# Side-chain requirements for a nanobody against a four-helix bundle protein

The target is a four-helix bundle protein from the PVC group of bacteria, and the sequence used here may represent a single domain. The site of interest combines a helical surface with adjoining loops.

Target sequence: MSSLELAEQMEERFLDFVGRICAVVEALPDTKTGRHISGQLIRCGTSPAPNYAEACAAESRADFTHKLGIVLKELRETRIWLKLVVKTGSMKKSKLEALIGECSELMNIIGASIVTTKANTPPKNRRR

Starting nanobody (VHH, 112 residues): EVQLVESGGGLVQAGGSLRLSCVASGITDGLKAMAWYRQPPGNERDWVATIVRDLTSYADSVKGRFTVSRDNAKNTLYLQMNSLEPEDTATYYCWDKWRDIWGQGTLVTVSS

Residues are numbered sequentially along each chain, without an antibody numbering scheme. Every structure and outcome reflects a computational prediction of the interface, and none is a laboratory measurement.

In the starting design, the binder's CDR2 lies across the target helix bearing Ala23, Val24, Glu26 and Ala27. Framework residues meet the following target loop: Tyr37 hydrogen-bonds to Asp30, and Trp47 rests against Pro29, Asp30 and Thr31. From CDR3, Lys97 forms a salt bridge with target Glu26. All mutations are in the binder, and each variant is compared with the reference, meaning the best design so far.

## CDR2 and CDR1 at the helical surface

Asp54Asn, in CDR2, ranks lower than the starting design. The original aspartate only grazes target Lys95. The asparagine variant gains a backbone hydrogen bond to that lysine, but binder Lys97 loses its packing against target Glu26. Removing a negative charge near a lysine may cost more than the hydrogen bond returns.

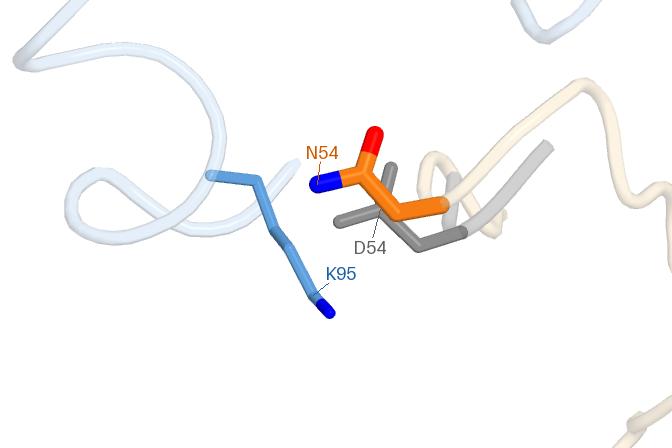
Asp54Asn beside target Lys95, with the old side chain in gray, the new one in orange and the target in blue. Each close-up shows one of several predicted models, with close polar atoms joined by dashes; the discussion ignores those that don't recur across predictions.

With Ala33Lys, in CDR1, the modelled interaction gets much weaker. Alanine makes marginal contact with target Glu26, so a lysine might seem a natural partner, yet the variant cannot be placed reliably on the target. A long cation may be hard to accommodate where binder Lys97 already engages that glutamate.

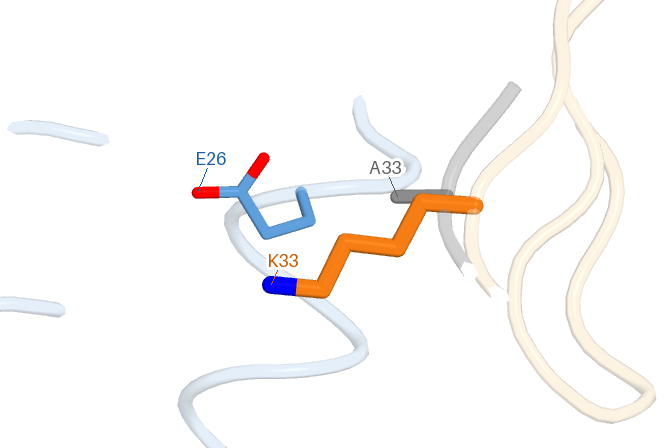
Ala33Lys near target Glu26.

Leu55Ile, in CDR2, produces a large predicted loss. Leucine sits against a hydrophobic patch formed by target Ala23, Val24, Ala27 and Met91, whereas the isoleucine variant has no well-defined binding mode. Since the two residues are isomers, shape is the likely cause: isoleucine branches next to the backbone and may fit the patch poorly.

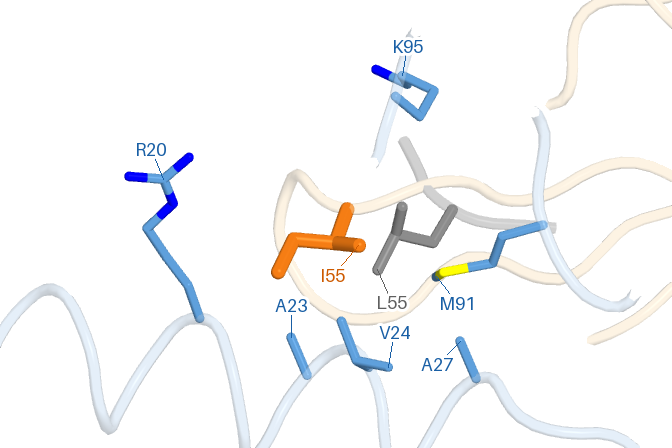
Leu55Ile among target Arg20, Ala23, Val24, Ala27, Met91 and Lys95.

## The helix end at target Glu26 and Ala27

Computed binding goes down sharply for Ser57Lys/Lys97Arg, which alters CDR2 and CDR3 together. In the reference, Ser57 hydrogen-bonds to the backbone of target Ala27 and touches Pro29, while Lys97 pairs with target Glu26. No dependable complex emerges for the variant. Lysine may be too long for the serine's place, or arginine may distort the salt bridge, but the effects cannot be separated.

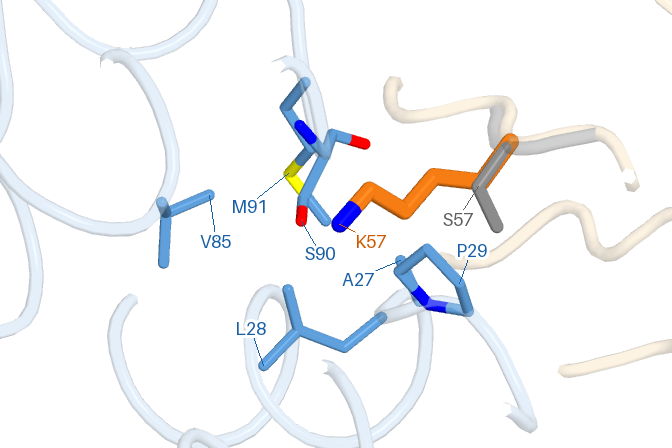
Ser57Lys, laid onto the reference pose, with target Ala27, Leu28, Pro29, Val85, Ser90 and Met91.

Ala33Arg is inferior to the reference by the score. Where alanine scarcely reaches target Glu26, arginine packs against it and forms a salt bridge, while binder Lys97 loses its own packing there. This suggests that the two cations compete for one carboxylate. Neither basic residue improves on alanine at this CDR1 position.

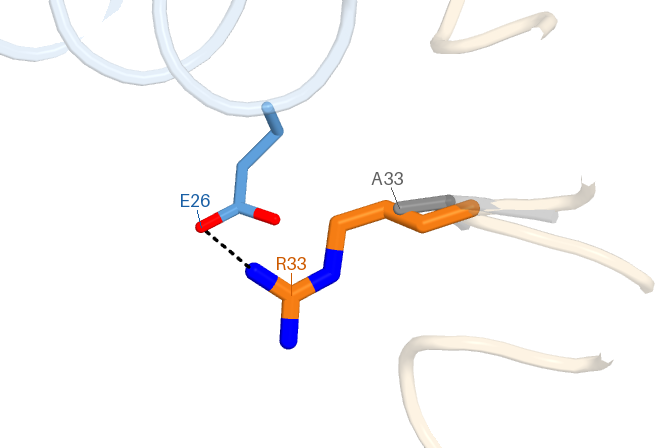
Ala33Arg near target Glu26.

## CDR2 along the helix and its adjoining loops

Arg53Pro ranks far below the reference. Arginine lies against target Ala23, and with proline the binder's placement becomes uncertain. Proline restricts backbone geometry and removes an amide hydrogen, so it may deform the CDR2 turn that presents the neighbouring residues.

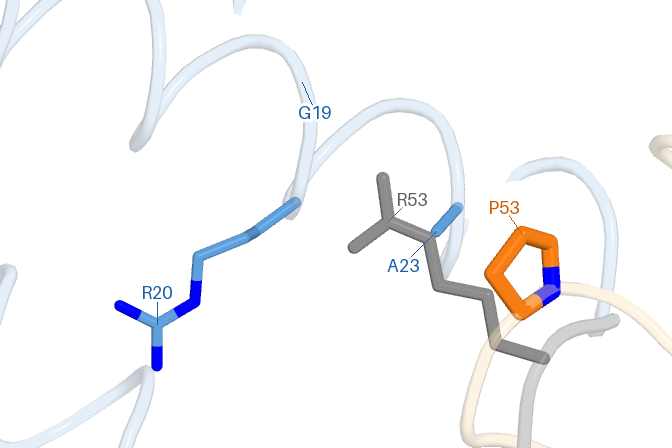
Arg53Pro beside target Gly19, Arg20 and Ala23.

For Val52Ile, the predicted loss is large. Valine fits against target Ala23, Glu26 and Ala27, and enlarging it by a single methylene leaves no convincing arrangement of the complex. The binder probably approaches the helix too closely here to accept extra volume.

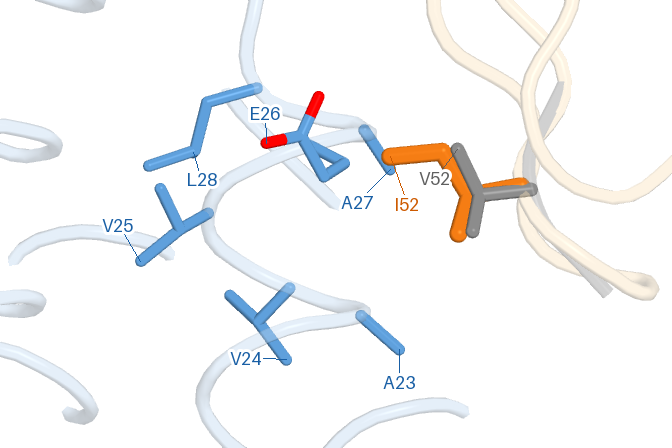
Val52Ile, superimposed on the reference pose, against the target segment from Ala23 to Leu28.

Ser57Ile makes the modelled interaction much weaker. The serine's hydrogen bond to the target Ala27 backbone and its contact with Pro29 give way to an unresolved interface. Isoleucine is bulkier and lacks a hydroxyl, and either difference could matter so close to the target's main chain.

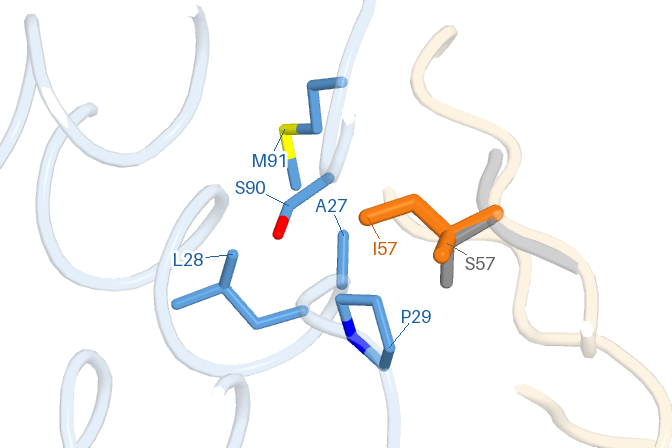
Ser57Ile, overlaid on the reference pose, with target Ala27, Leu28, Pro29, Ser90 and Met91.

With Asp54Tyr, computed binding drops steeply. Aspartate makes only glancing contact with target Lys95, and the tyrosine variant has no trustworthy placement, so the contacts do not explain the size of the effect. Lost charge, as with asparagine, may be compounded by aromatic bulk. The starting design remains the reference.

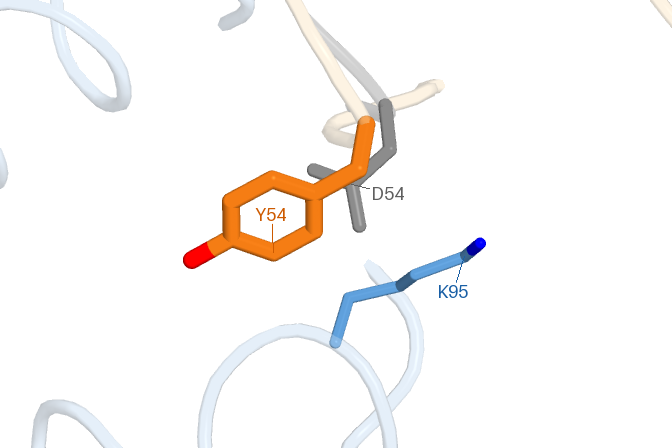
Asp54Tyr beside target Lys95.

Ser57Thr/Asp100Asn ranks higher and becomes the new reference. Threonine keeps the hydrogen bond to the target Ala27 backbone and the contact with Pro29, and it also reaches Met91. Elsewhere, binder Trp47 loses contact with target Thr31. Position 100, in CDR3, has no persistent contact with the target before or after.

Retaining a hydroxyl while adding a methyl group near a methionine is a plausible source of the gain. However, neither mutation is tested alone, and removing the charge at position 100 could also contribute.

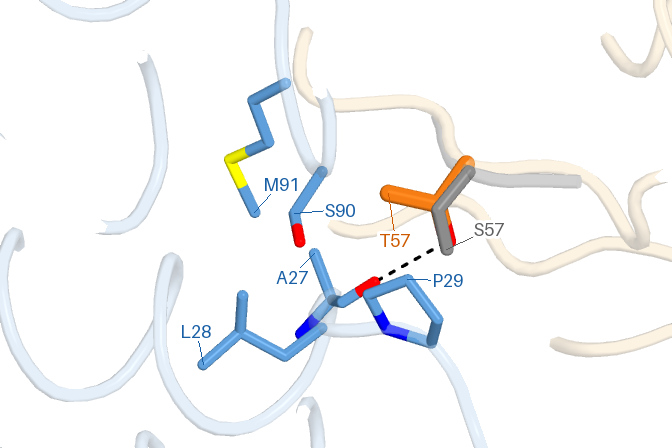
Ser57Thr with target Ala27, Leu28, Pro29, Ser90 and Met91.

Against this reference, Arg53Ser/Asp54Glu is far inferior by the score. In the reference, Arg53 now lies against target Arg20 and Ala23, and Asp54 makes a backbone hydrogen bond to target Lys95. The variant does not settle into a reliable orientation. Serine may give up useful packing, or the longer glutamate may misplace its charge, and either mutation could be responsible.

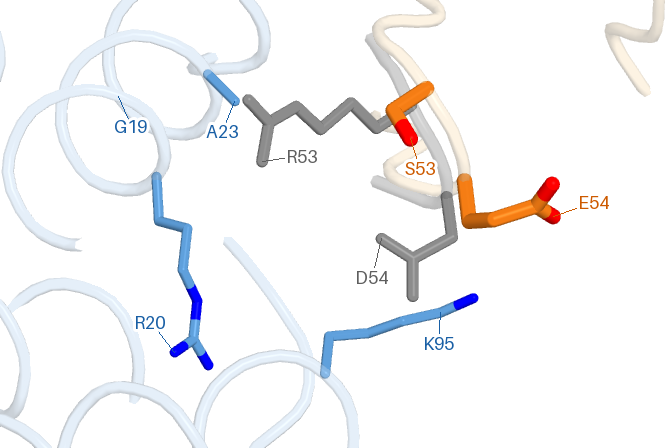
Arg53Ser/Asp54Glu near target Gly19, Arg20, Ala23 and Lys95.

## The surface around target Met91

Leu55Arg brings a large predicted loss. Leucine's contacts with target Ala23, Val24, Ala27 and Met91 are nonpolar, and no credible complex is obtained with arginine. Burying a long, charged side chain against this patch would probably cost both solvation and fit.

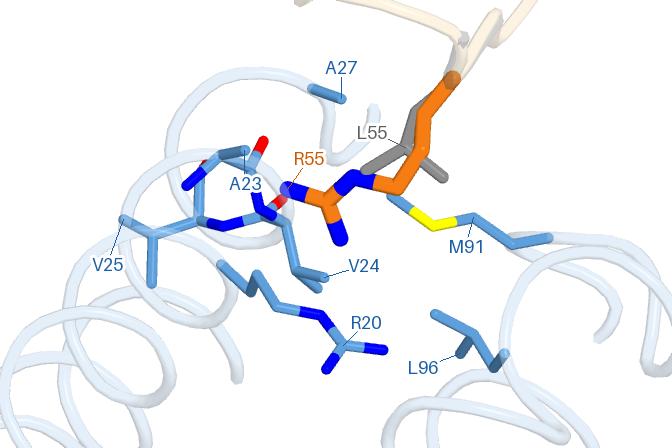
Leu55Arg, laid onto the reference pose, among target residues including Arg20, Ala23, Val24, Ala27, Met91 and Leu96.

The modelled interaction weakens greatly with Asp54Trp/Thr57Trp. In the reference, Asp54 has its backbone hydrogen bond to target Lys95, and Thr57 engages target Ala27, Pro29 and Met91. With tryptophan at both positions, the binder's location is poorly determined. The individual effects are unknown, although the result agrees with the earlier losses from bulky residues at each position.

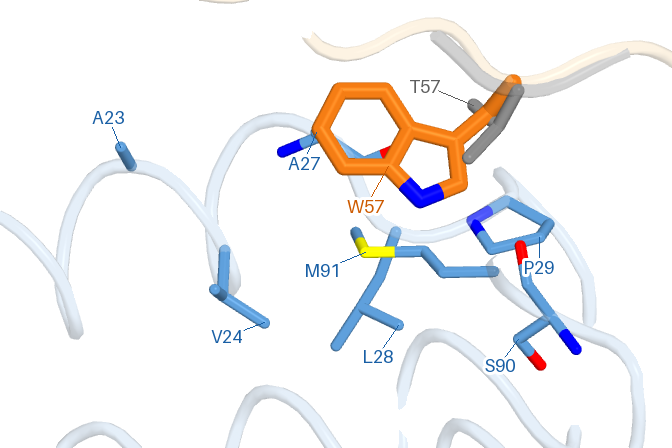
Thr57Trp, superimposed on the reference pose, with target residues including Ala27, Leu28, Pro29, Ser90 and Met91.

Leu55Tyr ranks much lower than the reference. Leucine's fit against target Ala23, Val24, Ala27 and Met91 is replaced by no clear binding geometry, perhaps because the rigid ring and its hydroxyl are too large for the space. Together with the isoleucine and arginine variants, this suggests that the patch selects for leucine's shape as well as its hydrophobicity.

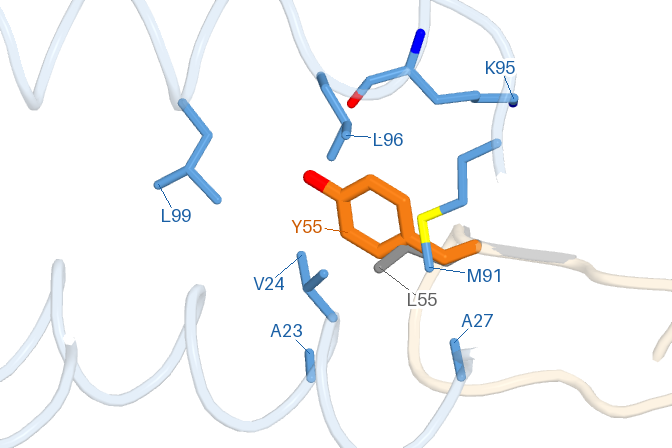
Leu55Tyr, overlaid on the reference pose, among target Ala23, Val24, Ala27, Met91, Lys95, Leu96 and Leu99.

## The rim at target Lys95 and Arg20

Thr56Glu, in CDR2, gives a predicted gain and is carried into the reference. Threonine has no sustained contact with the target, and glutamate only brushes Lys95, so direct contacts explain little. Longer-range attraction between the new carboxylate and the lysine is a reasonable inference, although no salt bridge appears.

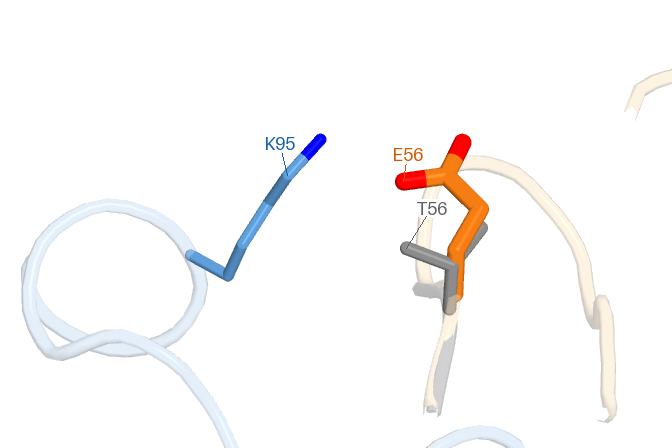
Thr56Glu near target Lys95.

With Arg53Glu, computed binding goes up, and the mutation is retained. In the current reference, arginine contacts only target Ala23. Glutamate preserves that contact and adds a salt bridge to target Arg20. Its neighbours also gain: binder Asp54 forms salt bridges with target Arg20 and Lys95, and binder Leu55 extends its packing to Arg20. Reversing the charge probably relieves repulsion between the two arginines and lets the target's side chain settle against CDR2.

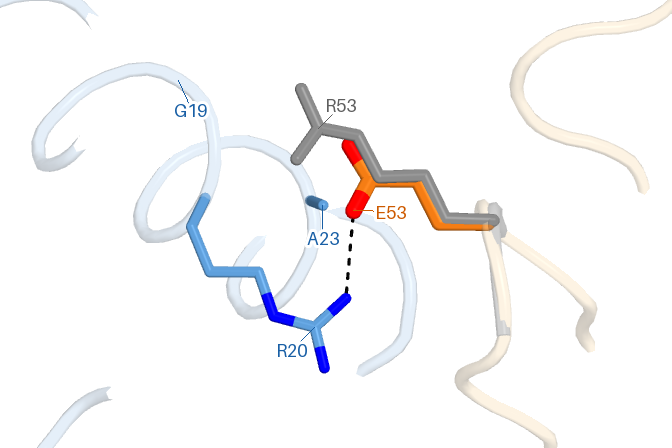
Arg53Glu beside target Gly19, Arg20 and Ala23.

## The interface as a whole

The best design overall carries Arg53Glu/Thr56Glu/Ser57Thr/Asp100Asn. It ranks far higher than the starting nanobody, and its interface is predicted with confidence.

Final sequence: EVQLVESGGGLVQAGGSLRLSCVASGITDGLKAMAWYRQPPGNERDWVATIVEDLETYADSVKGRFTVSRDNAKNTLYLQMNSLEPEDTATYYCWDKWRNIWGQGTLVTVSS

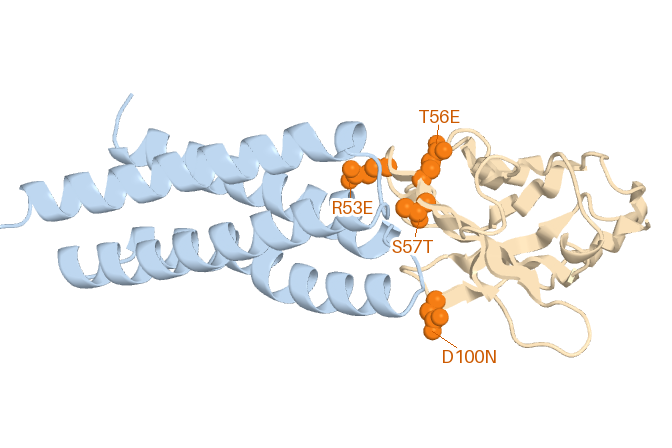
The final complex, with the target in pale blue, the binder in pale orange and the side chains that differ from the start as orange spheres.

The predictions favor a binder whose CDR2 fits closely against the target helix. Thr50, Val52 and Leu55 cover the surface around target Ala23 and Ala27, with Leu55 also reaching Val24, Met91 and Arg20. Valine at 52 and leucine at 55 are preferred even to isoleucine. Position 57 appears to need a small hydroxyl-bearing residue that can hydrogen-bond to the target Ala27 backbone, and threonine adds contact with Met91.

Around this core, the predictions favor acidic side chains facing target Arg20 and Lys95: glutamate at 53, aspartate at 54 and, more loosely, glutamate at 56. Binder Lys97 supplies the partner for target Glu26, while framework Tyr37 and Trp47 engage the target loop at Pro29 and Asp30. These contacts persist in the final design, although the framework residues are never varied and Lys97 is never varied alone.

The changes to avoid, according to the predictions, are basic residues at 33, proline at 53, loss of the negative charge at 54, and larger or differently shaped side chains at 52 and 55. At 57, every variant carrying a residue larger than threonine ranks far lower.